The target is bacterial ribosome-binding factor A.

Target sequence: MPGYRLDRLTEDIKRELSDIVRGLKDPRISGLVSIVRVDVSNDLSYAKVYVSAVGGDTAQAVEGLKSAAGFARKTLSARLHVRKTPELRFVADDSMEHSAHIAHLLQDIKKDEEHGQI

Starting antibody Fv, numbered sequentially along each chain (H: marks heavy, L: light, and target residues have no prefix): VH: EVQLVQSGAEVKKPGASVKVSCKASGYTFTDYVIHWVRQAPGQGLEWIGGIDPRYDYTYYRRKFQGRVTMTADTSTSTVYMELSSLRSEDTAVYYCARGPTRWYTGDDGLEYWGQGTLVTVSS VL: DVQVTQSPSSLSASVGDRVTITCRSSQSLLEAIGLTDLSWYLHKPGKAPQLLIYDASTRASGVPDRFSGSGSGTDFTLTISSLQPEDFATYYCLQWYDIPYTFGQGTKVEIK

Backbone model:
């Protein structure tokens, strides 16, 4: 399904999942867990949900989210009132940690330049 | 009851701008896109664009790109359409309509319309 | 852009007649999820447009059963099985499959 309607559904899924994830109690879901991106298939059969756990273990958070995927999907279906709710496929996203790592490296390079090292 | 109530008729000179309001009630304002449609005298219906008040996304027909601006005020549940650099060809009745939301309630087309706002552009 | 073309541009008919209006799309309006993004509207002077049919064939709430929609893919038909005096109006199809959303040019139905 092309057009703005898929864009709106994608944003709504991201927003609602962020709220649902915040309420999950699985101890593997630790740190600041955020939904970075959602990719919904055109036929609505699945959605890839990219997550990051800043201050925690992203891989462990993904395992916790996978175990809660059925609950999350059911809760999402009730909130969105859509004809078809995609199956949720949680995957690790390292873009936030990668961006933070790049920023930290840039700070170290700047420190070295200030002290005459590179 | 779902209602869309538009601002009153406007008379403008060529080159001016007009801002038409559409106040929504009876439903959750941010759940639906609001579309704007016009009909010039003796002409058919023409889609102008739409605005998603939840995410502040706007979508314009290309011929209006650069002349139209749509905004939403969630505190008053009101959408505005501003059309600039008016020409006599912009004389029309302008309607707002609540967009279909098949992802939330099913496909219901453009079921709810405002009453229309006549904009007359003349010297 | 997706274009829709209506036929005829106008017609005259008597009360009780069967009236058929066609709408053809430049591409398929069938979505992957099985919905068809075509709707039909009735428009009278001084009134807002009124939704008659959505999803190609589903009658909107409160619309009399003499109105029916049919078709799939690119070819669609609005049928009024027994024309009534209140049915004089201009009828429009609308595709909302993709932006820009486009109306057909309209079919004026005059009752004689």
């Amino acid at each position: 399904m092309p057009g703005y309607r898929l864009d709106r559904l994608t944003e709504d899924i991201k927003r609602e999942l962020s709220d649902i994830v915040r309420g999950l109690k699985d101890p593997r879901i630790s740190g600041l867990v955020s939904i970075v991106r959602v990719d919904v298939s055109n036929d609505l059969s699945y959605a890839k949900v990219y997550v990051s756990a800043v201050g925690g273990d992203t891989a462990q958070a993904v395992e916790g989210l996978k175990s809660a995927a059925g609950f999350a999907r059911k809760t999402l279906s009730a909130r969105l009132h859509v004809r078809k709710t995609p199956e949720l496929r949680f995957v690790a996203d390292d873009s936030m940690e990668h961006s933070a790592h790049i920023a930290h490296l840039l700070q170290d390079i700047k420190k070295d330049e200030e002290h005459g090292q590179i | 009851e779902v209602q869309l109530v538009q601002s009153g008729a406007e008379v403008k000179k060529p080159g001016a701008s007009v801002k038409v309001s559409c106040k929504a009630s009876g439903y959750t304002f941010t759940d639906y896109v609001i579309h704007w449609v016009r009909q010039a005298p003796g002409q058919g219906l023409e889609w102008i664009g739409g605005i998603d008040p939840r995410y502040d996304y706007t979508y314009y027909r290309r011929k209006f790109q650069g002349r139209v601006t749509m905004t939403a005020d969630t505190s008053t549940s009101t959408v505005y359409m501003e059309l600039s650099s008016l020409r006599s060809e912009d004389t029309a009745v302008y309607y707002c309509a609540r967009g279909p939301t098949r992802w939330y309630t099913g496909d219901d087309g453009l079921e709810y319309w405002g009453q229309g706002t006549l904009v007359t552009v003349s010297s | 852009d997706v274009q829709v073309t209506q036929s005829p541009s106008s017609l005259s008919a008597s009360v009780g007649d069967r009236v058929t209006i066609t709408c053809r799309s430049s591409q398929s309006l069938l979505e992957a999820i099985g919905l068809t993004d075509l709707s039909w509207y009735l428009h009278k002077p001084g009134k807002a447009p009124q939704l008659l049919i959505y999803d190609a064939s589903t009658r909107a709430s409160g619309v009399p059963d003499r109105f029916s929609g049919s078709g799939s893919g690119t070819d669609f038909t609005l049928t009024i099985s027994s024309l009534q005096p209140e049915d004089f109006a201009t009828y429009y199809c609308l595709q909302w499959y993709d932006i820009p959303y486009t109306f057909g040019q309209g079919t004026k139905v005059e009752i004689k």

All structures and binding outcomes here are computed by a structure prediction model, and none is measured experimentally.

## Step 1: H:Tyr55

What happens when H:p.Tyr55His puts a smaller ring in CDR-H2?

Prediction: The modelled interface deteriorates, so the starting design remains the reference, the best so far. H:Tyr55 rests against target Glu11 and Asp12 and hydrogen-bonds to the side chain and backbone of Asp12. The variant cannot be placed reliably, perhaps because histidine is too short to make those bonds.

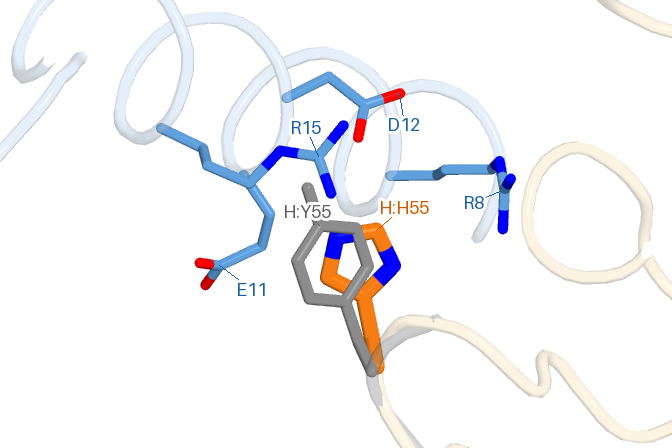
H:p.Tyr55His overlaid on the earlier pose, with the old side chain gray, the new one orange, and target Arg8, Glu11, Asp12 and Arg15 blue. Only one of the repeated predictions is pictured each time, with dashes for its possible hydrogen bonds; the text follows the consensus of the predictions, so the two can differ.

## Step 2: H:Arg102

How does CDR-H3 respond when H:p.Arg102Gly removes a side chain?

Prediction: This design is expected to be a far stronger binder and becomes the reference. The arginine has no consistent target partner, whereas the glycine backbone hydrogen-bonds to Arg83. Neighbouring H:Trp103 gains a backbone bond with Arg83 and contact with Leu6, and H:Tyr55 meets Arg8, although L:Glu31 leaves Met1. Shedding bulk and positive charge probably lets the loop settle against this arginine-rich surface.

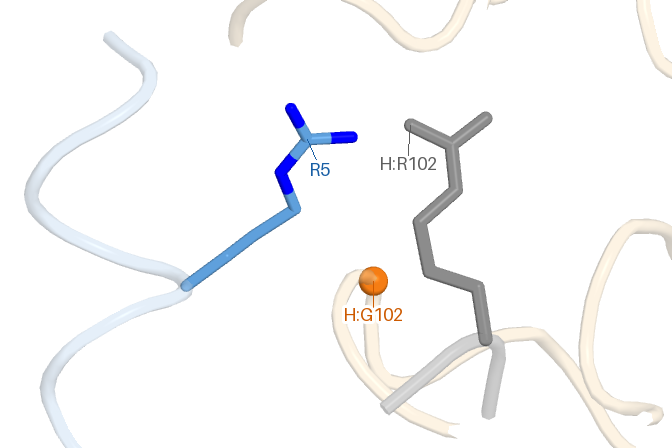
H:p.Arg102Gly near target Arg5, with the old binder overlaid on the new pose.

## Step 3: H:Arg54 and H:Tyr55

What if CDR-H2 takes two smaller polar residues, through H:p.Arg54Gln and H:p.Tyr55Thr?

Prediction: The pair is predicted to be strongly deleterious and is dropped. In the reference, both residues touch Arg8 and hold Asp12, through a salt bridge and hydrogen bonds respectively. The variant has no dependable placement. Losing the hold on Asp12 is a plausible cause, but the changes cannot be judged separately.

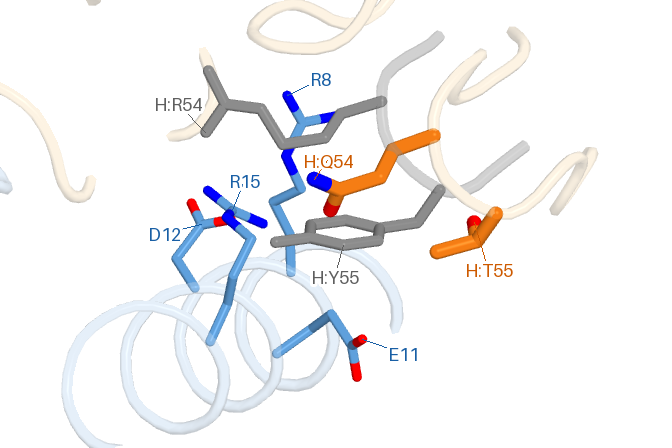
H:p.Arg54Gln and H:p.Tyr55Thr with target Arg8, Glu11, Asp12 and Arg15.

## Step 4: L:Leu35

What does an aromatic ring in CDR-L1, from L:p.Leu35Tyr, do?

Prediction: The change is predicted to be neutral, and the reference stands. Leucine and tyrosine both lie against Arg83, suggesting that either offers enough surface for its long side chain. An added contact between L:Ile33 and Asp43 brings no clear advantage.

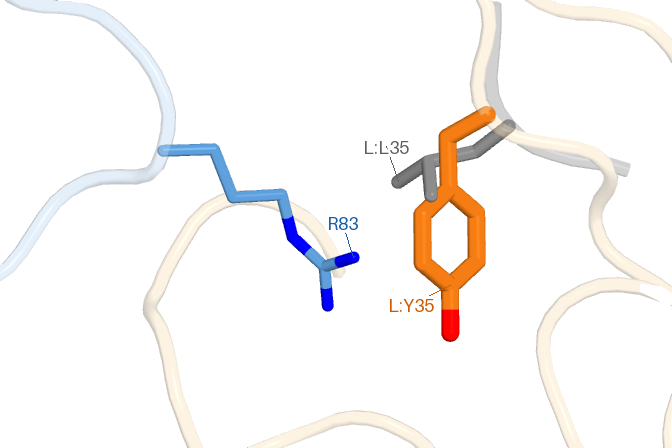
L:p.Leu35Tyr beside target Arg83.

## Step 5: H:Tyr57 and L:Asp98

What follows from combining H:p.Tyr57Phe in CDR-H2 with L:p.Asp98Tyr in CDR-L3?

Prediction: The modelled interface holds level, and neither change is kept. H:Phe57 still touches Asp7 and Glu11 but lacks the hydroxyl that bonds to Glu11. L:Tyr98 exchanges the aspartate's packing and hydrogen bond at Met1 for contact with Pro2, while L:Ile33 picks up Asp43. The lost bonds may be dispensable, or offset by the gains.

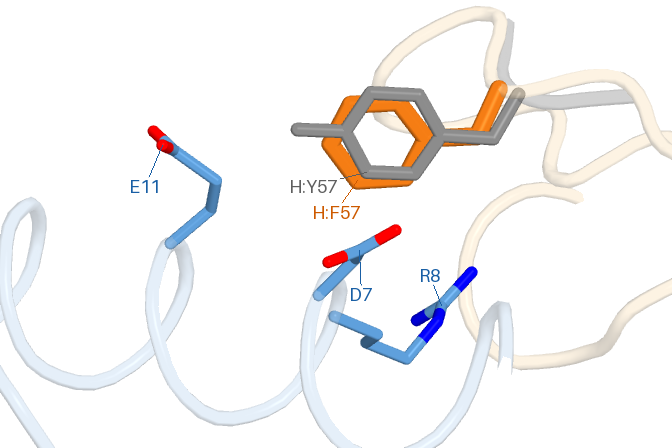
H:p.Tyr57Phe with target Asp7, Arg8 and Glu11.

## Step 6: H:Asp108 and L:Glu31

How does the design fare when H:p.Asp108Ile in CDR-H3 and L:p.Glu31Arg in CDR-L1 replace two acids?

Prediction: It is expected to be a much weaker binder, so the reference stays. H:Asp108 forms a salt bridge with Arg83, and L:Glu31 another with Arg5. Neither replacement can do this, and the variant's position on the target becomes uncertain. Repulsion between L:Arg31 and Arg5 may contribute, though neither change is tested alone.

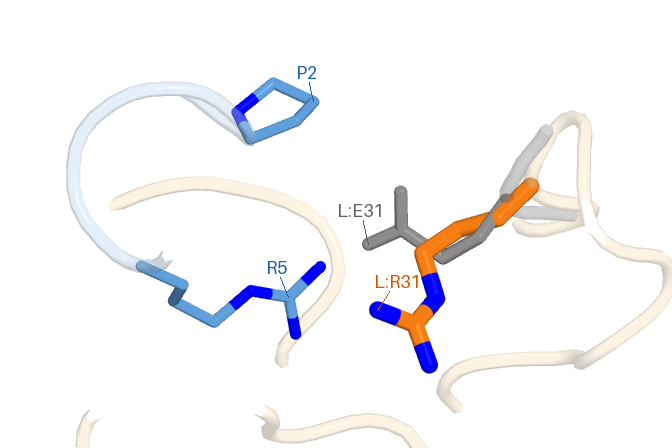
L:p.Glu31Arg overlaid on the earlier pose, with target Pro2 and Arg5.

## Step 7: H:Val33

Does a longer hydrophobic side chain in CDR-H1, from H:p.Val33Met, matter?

Prediction: The modelled interface improves, and the reference now includes H:Met33. Neither residue touches the target consistently here, so the contacts do not explain the gain.

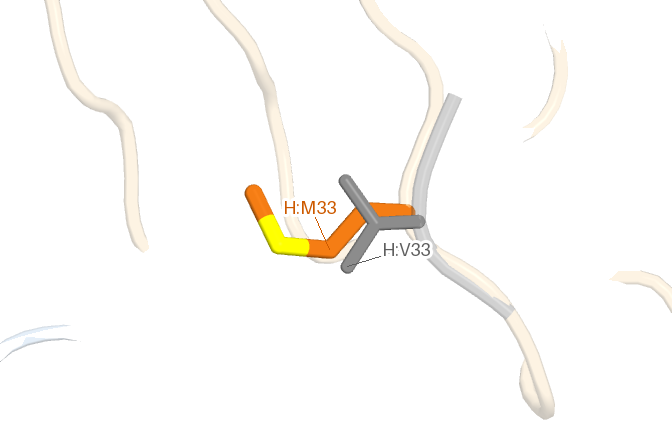
H:p.Val33Met, with no target residue close enough to draw.

## Step 8: L:Ile99

What is the effect of L:p.Ile99Phe in CDR-L3?

Prediction: Binding is expected to be about the same, and the reference keeps isoleucine. Both side chains sit against Tyr4. With phenylalanine, H:Met33 and H:Asp52 also reach Tyr4, the latter adding a hydrogen bond, but H:Tyr57 lets go of Asp7 and Glu11. These shifts may cancel out.

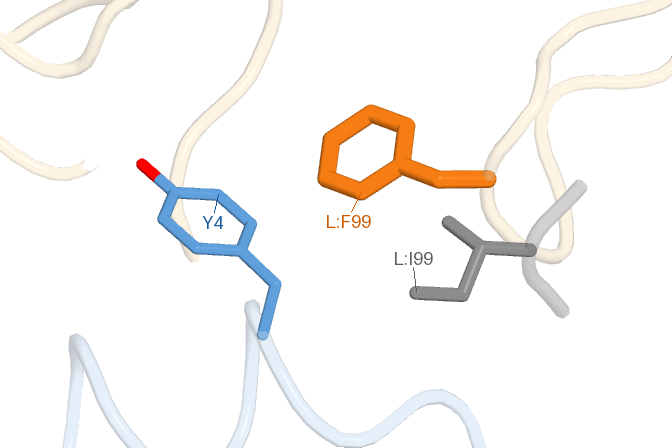
L:p.Ile99Phe beside target Tyr4.

## Step 9: H:Thr105

What happens when H:p.Thr105Val swaps a hydroxyl for a methyl in CDR-H3?

Prediction: The swap is predicted to be neutral and is not adopted. Valine preserves the backbone-to-backbone bond with His81 and the contact with Arg83. Threonine's additional bond to the His81 backbone disappears, so it seems to contribute little.

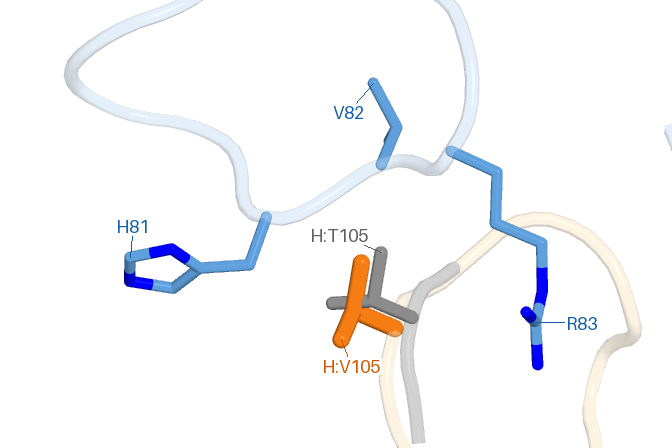
H:p.Thr105Val with target His81, Val82 and Arg83.

## Step 10: H:Tyr59 and L:Ile33

How do H:p.Tyr59His in CDR-H2 and L:p.Ile33Lys in CDR-L1 act together?

Prediction: The modelled interface deteriorates sharply, and both are discarded. In the reference, H:Tyr59 touches Tyr4 and hydrogen-bonds to Asp7, while L:Ile33 nestles against Asp43, Leu44 and Arg83. The variant docks differently, with H:His59 on Tyr46 and L:Lys33 bonding to the backbone of Leu80 and Val82. A charge may fit poorly beside Leu44 and Arg83, but either change could drive the shift.

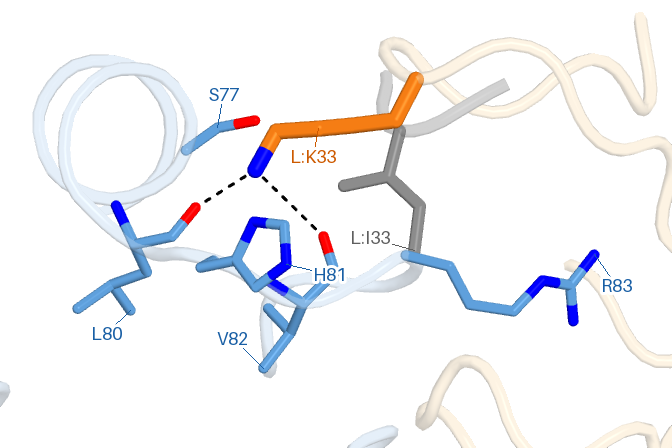
L:p.Ile33Lys with target Ser77, Leu80, His81, Val82 and Arg83, the old binder overlaid on the new pose.

## Step 11: L:Glu31 and L:Ile99

What if L:p.Ile99Phe returns alongside L:p.Glu31Asp, which shortens an acid in CDR-L1?

Prediction: The combination is predicted to be beneficial and becomes the reference. L:Asp31 keeps the salt bridge with Arg5, and L:Phe99 stays on Tyr4, again joined by H:Met33 and H:Asp52. H:Tyr55 loses its packing against Asp12, and H:Tyr57 its Asp7 contact and Glu11 bond. Since phenylalanine alone is neutral in step 8, the shorter acid appears to matter, by itself or in partnership.

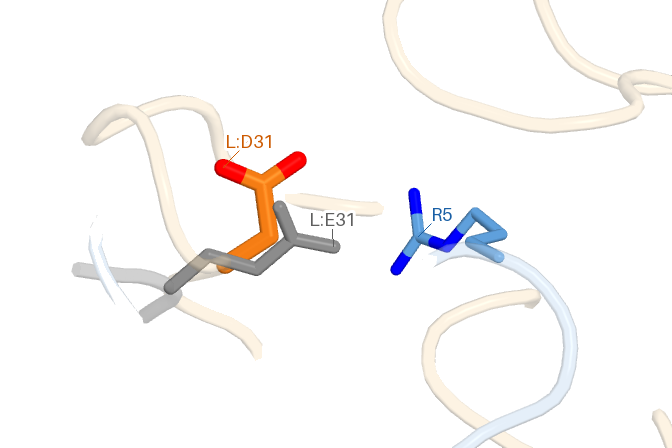
L:p.Glu31Asp beside target Arg5.

## Step 12: H:Thr30

Does adding negative charge to CDR-H1 with H:p.Thr30Glu make a difference?

Prediction: The modelled interface is no better or worse, so threonine stays. Both residues hydrogen-bond to Arg8 through their backbone, and glutamate adds no salt bridge, which may explain why the side chain matters little.

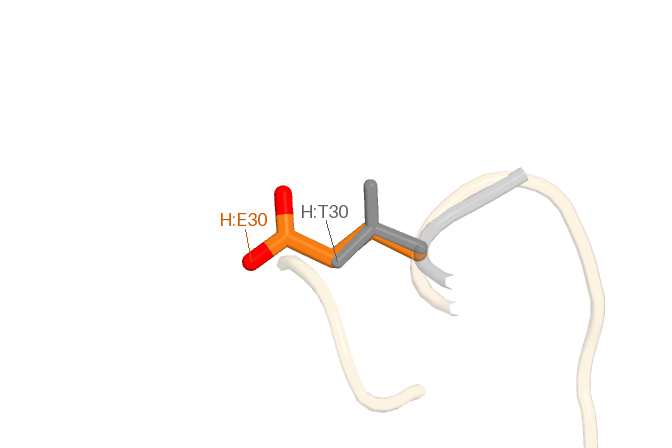
H:p.Thr30Glu, with no target residue close enough to draw.

## Step 13: H:Thr101

What does adding positive charge to CDR-H3 with H:p.Thr101Lys do?

Prediction: A weaker binder is expected, and the reference is unchanged. Threonine fits against Tyr4 and Arg8, whereas lysine finds no lasting partner. The salt bridge from L:Asp55 to Arg83 also goes, as does the packing of H:Arg54 on Arg8 and H:Tyr104 on Leu80. H:Asp31 gains a backbone bond to Arg8 and H:Tyr55 regains packing on Asp12, apparently too little to compensate. A long, positive side chain probably sits badly beside Arg8.

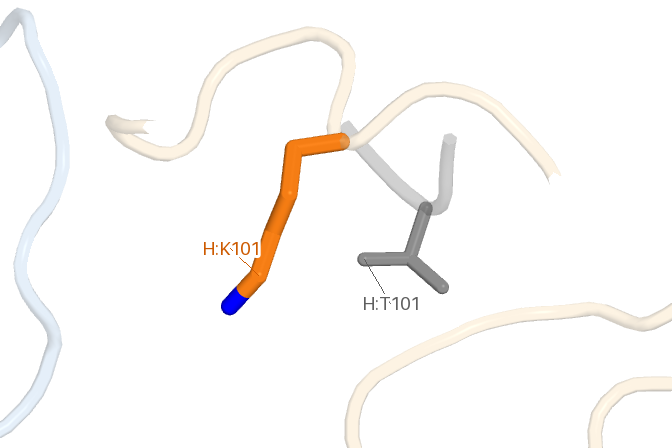
H:p.Thr101Lys, with the old binder overlaid on the new pose and no target residue close enough to draw.

## Step 14: H:Arg54

How does exchanging one positive residue for another in CDR-H2, through H:p.Arg54Lys, play out?

Prediction: The exchange is predicted to be neutral, and arginine is retained. Lysine likewise bridges to Asp12 and lies against Arg8 despite their shared charge, so either base seems to serve. Elsewhere, L:Ile33 loses contact with Leu44.

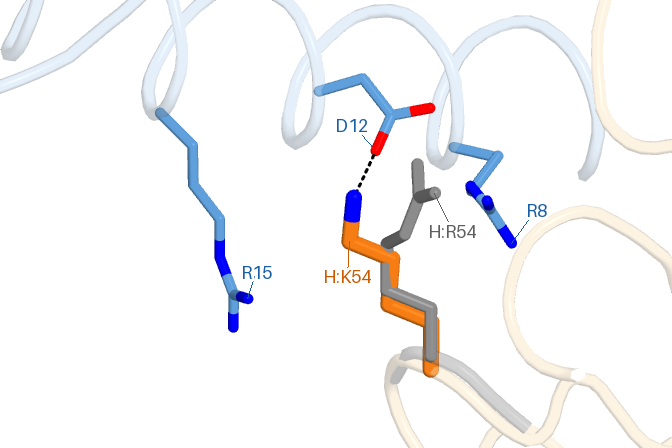
H:p.Arg54Lys with target Arg8, Asp12 and Arg15.

## What the predictions favor

The best design is the reference from step 11, carrying H:p.Val33Met, H:p.Arg102Gly, L:p.Glu31Asp and L:p.Ile99Phe. It is expected to be a far stronger binder than the start, and its interface is modelled with confidence.

Final sequence: VH: EVQLVQSGAEVKKPGASVKVSCKASGYTFTDYMIHWVRQAPGQGLEWIGGIDPRYDYTYYRRKFQGRVTMTADTSTSTVYMELSSLRSEDTAVYYCARGPTGWYTGDDGLEYWGQGTLVTVSS VL: DVQVTQSPSSLSASVGDRVTITCRSSQSLLDAIGLTDLSWYLHKPGKAPQLLIYDASTRASGVPDRFSGSGSGTDFTLTISSLQPEDFATYYCLQWYDFPYTFGQGTKVEIK

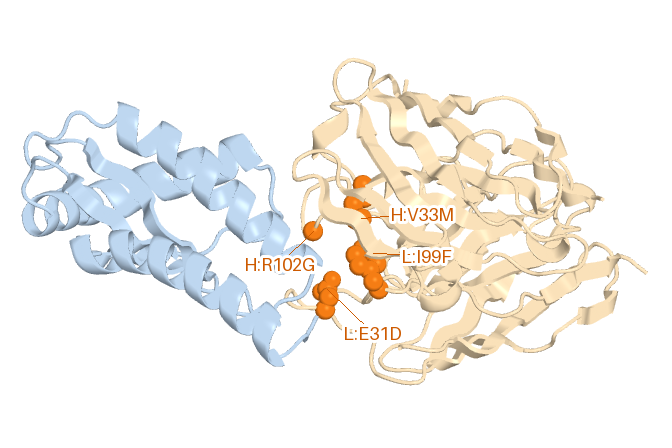
The whole final complex, with the target pale blue, the binder pale orange and side chains that differ from the start as orange spheres.

The predictions favor acids facing the target's arginines: L:Asp31 and L:Asp37 at Arg5, H:Asp52 at Arg8, and H:Asp108 and L:Asp55 at Arg83. Asp12 suits a positive residue at H:54 and hydrogen bonds from H:Tyr55 and H:Tyr104. On the same helix, Tyr4 suits a largely aromatic and hydrophobic surround of H:Met33, H:Tyr57, H:Tyr59 and L:Phe99, completed by compact H:Thr101.

In CDR-H3, they favor glycine at H:102 followed by large aromatics. H:Trp103 and H:Tyr104 together cover Leu6, Leu9, Leu44, Leu80 and Val82, while the loop's backbone bonds to His81 and Arg83.

They disfavor long, positive side chains at H:101 and H:102, and histidine at H:55. Paired changes also argue, with less certainty about each position, against stripping away the partners of Asp12, replacing the acids facing Arg5 and Arg83, or combining lysine at L:33 with histidine at H:59.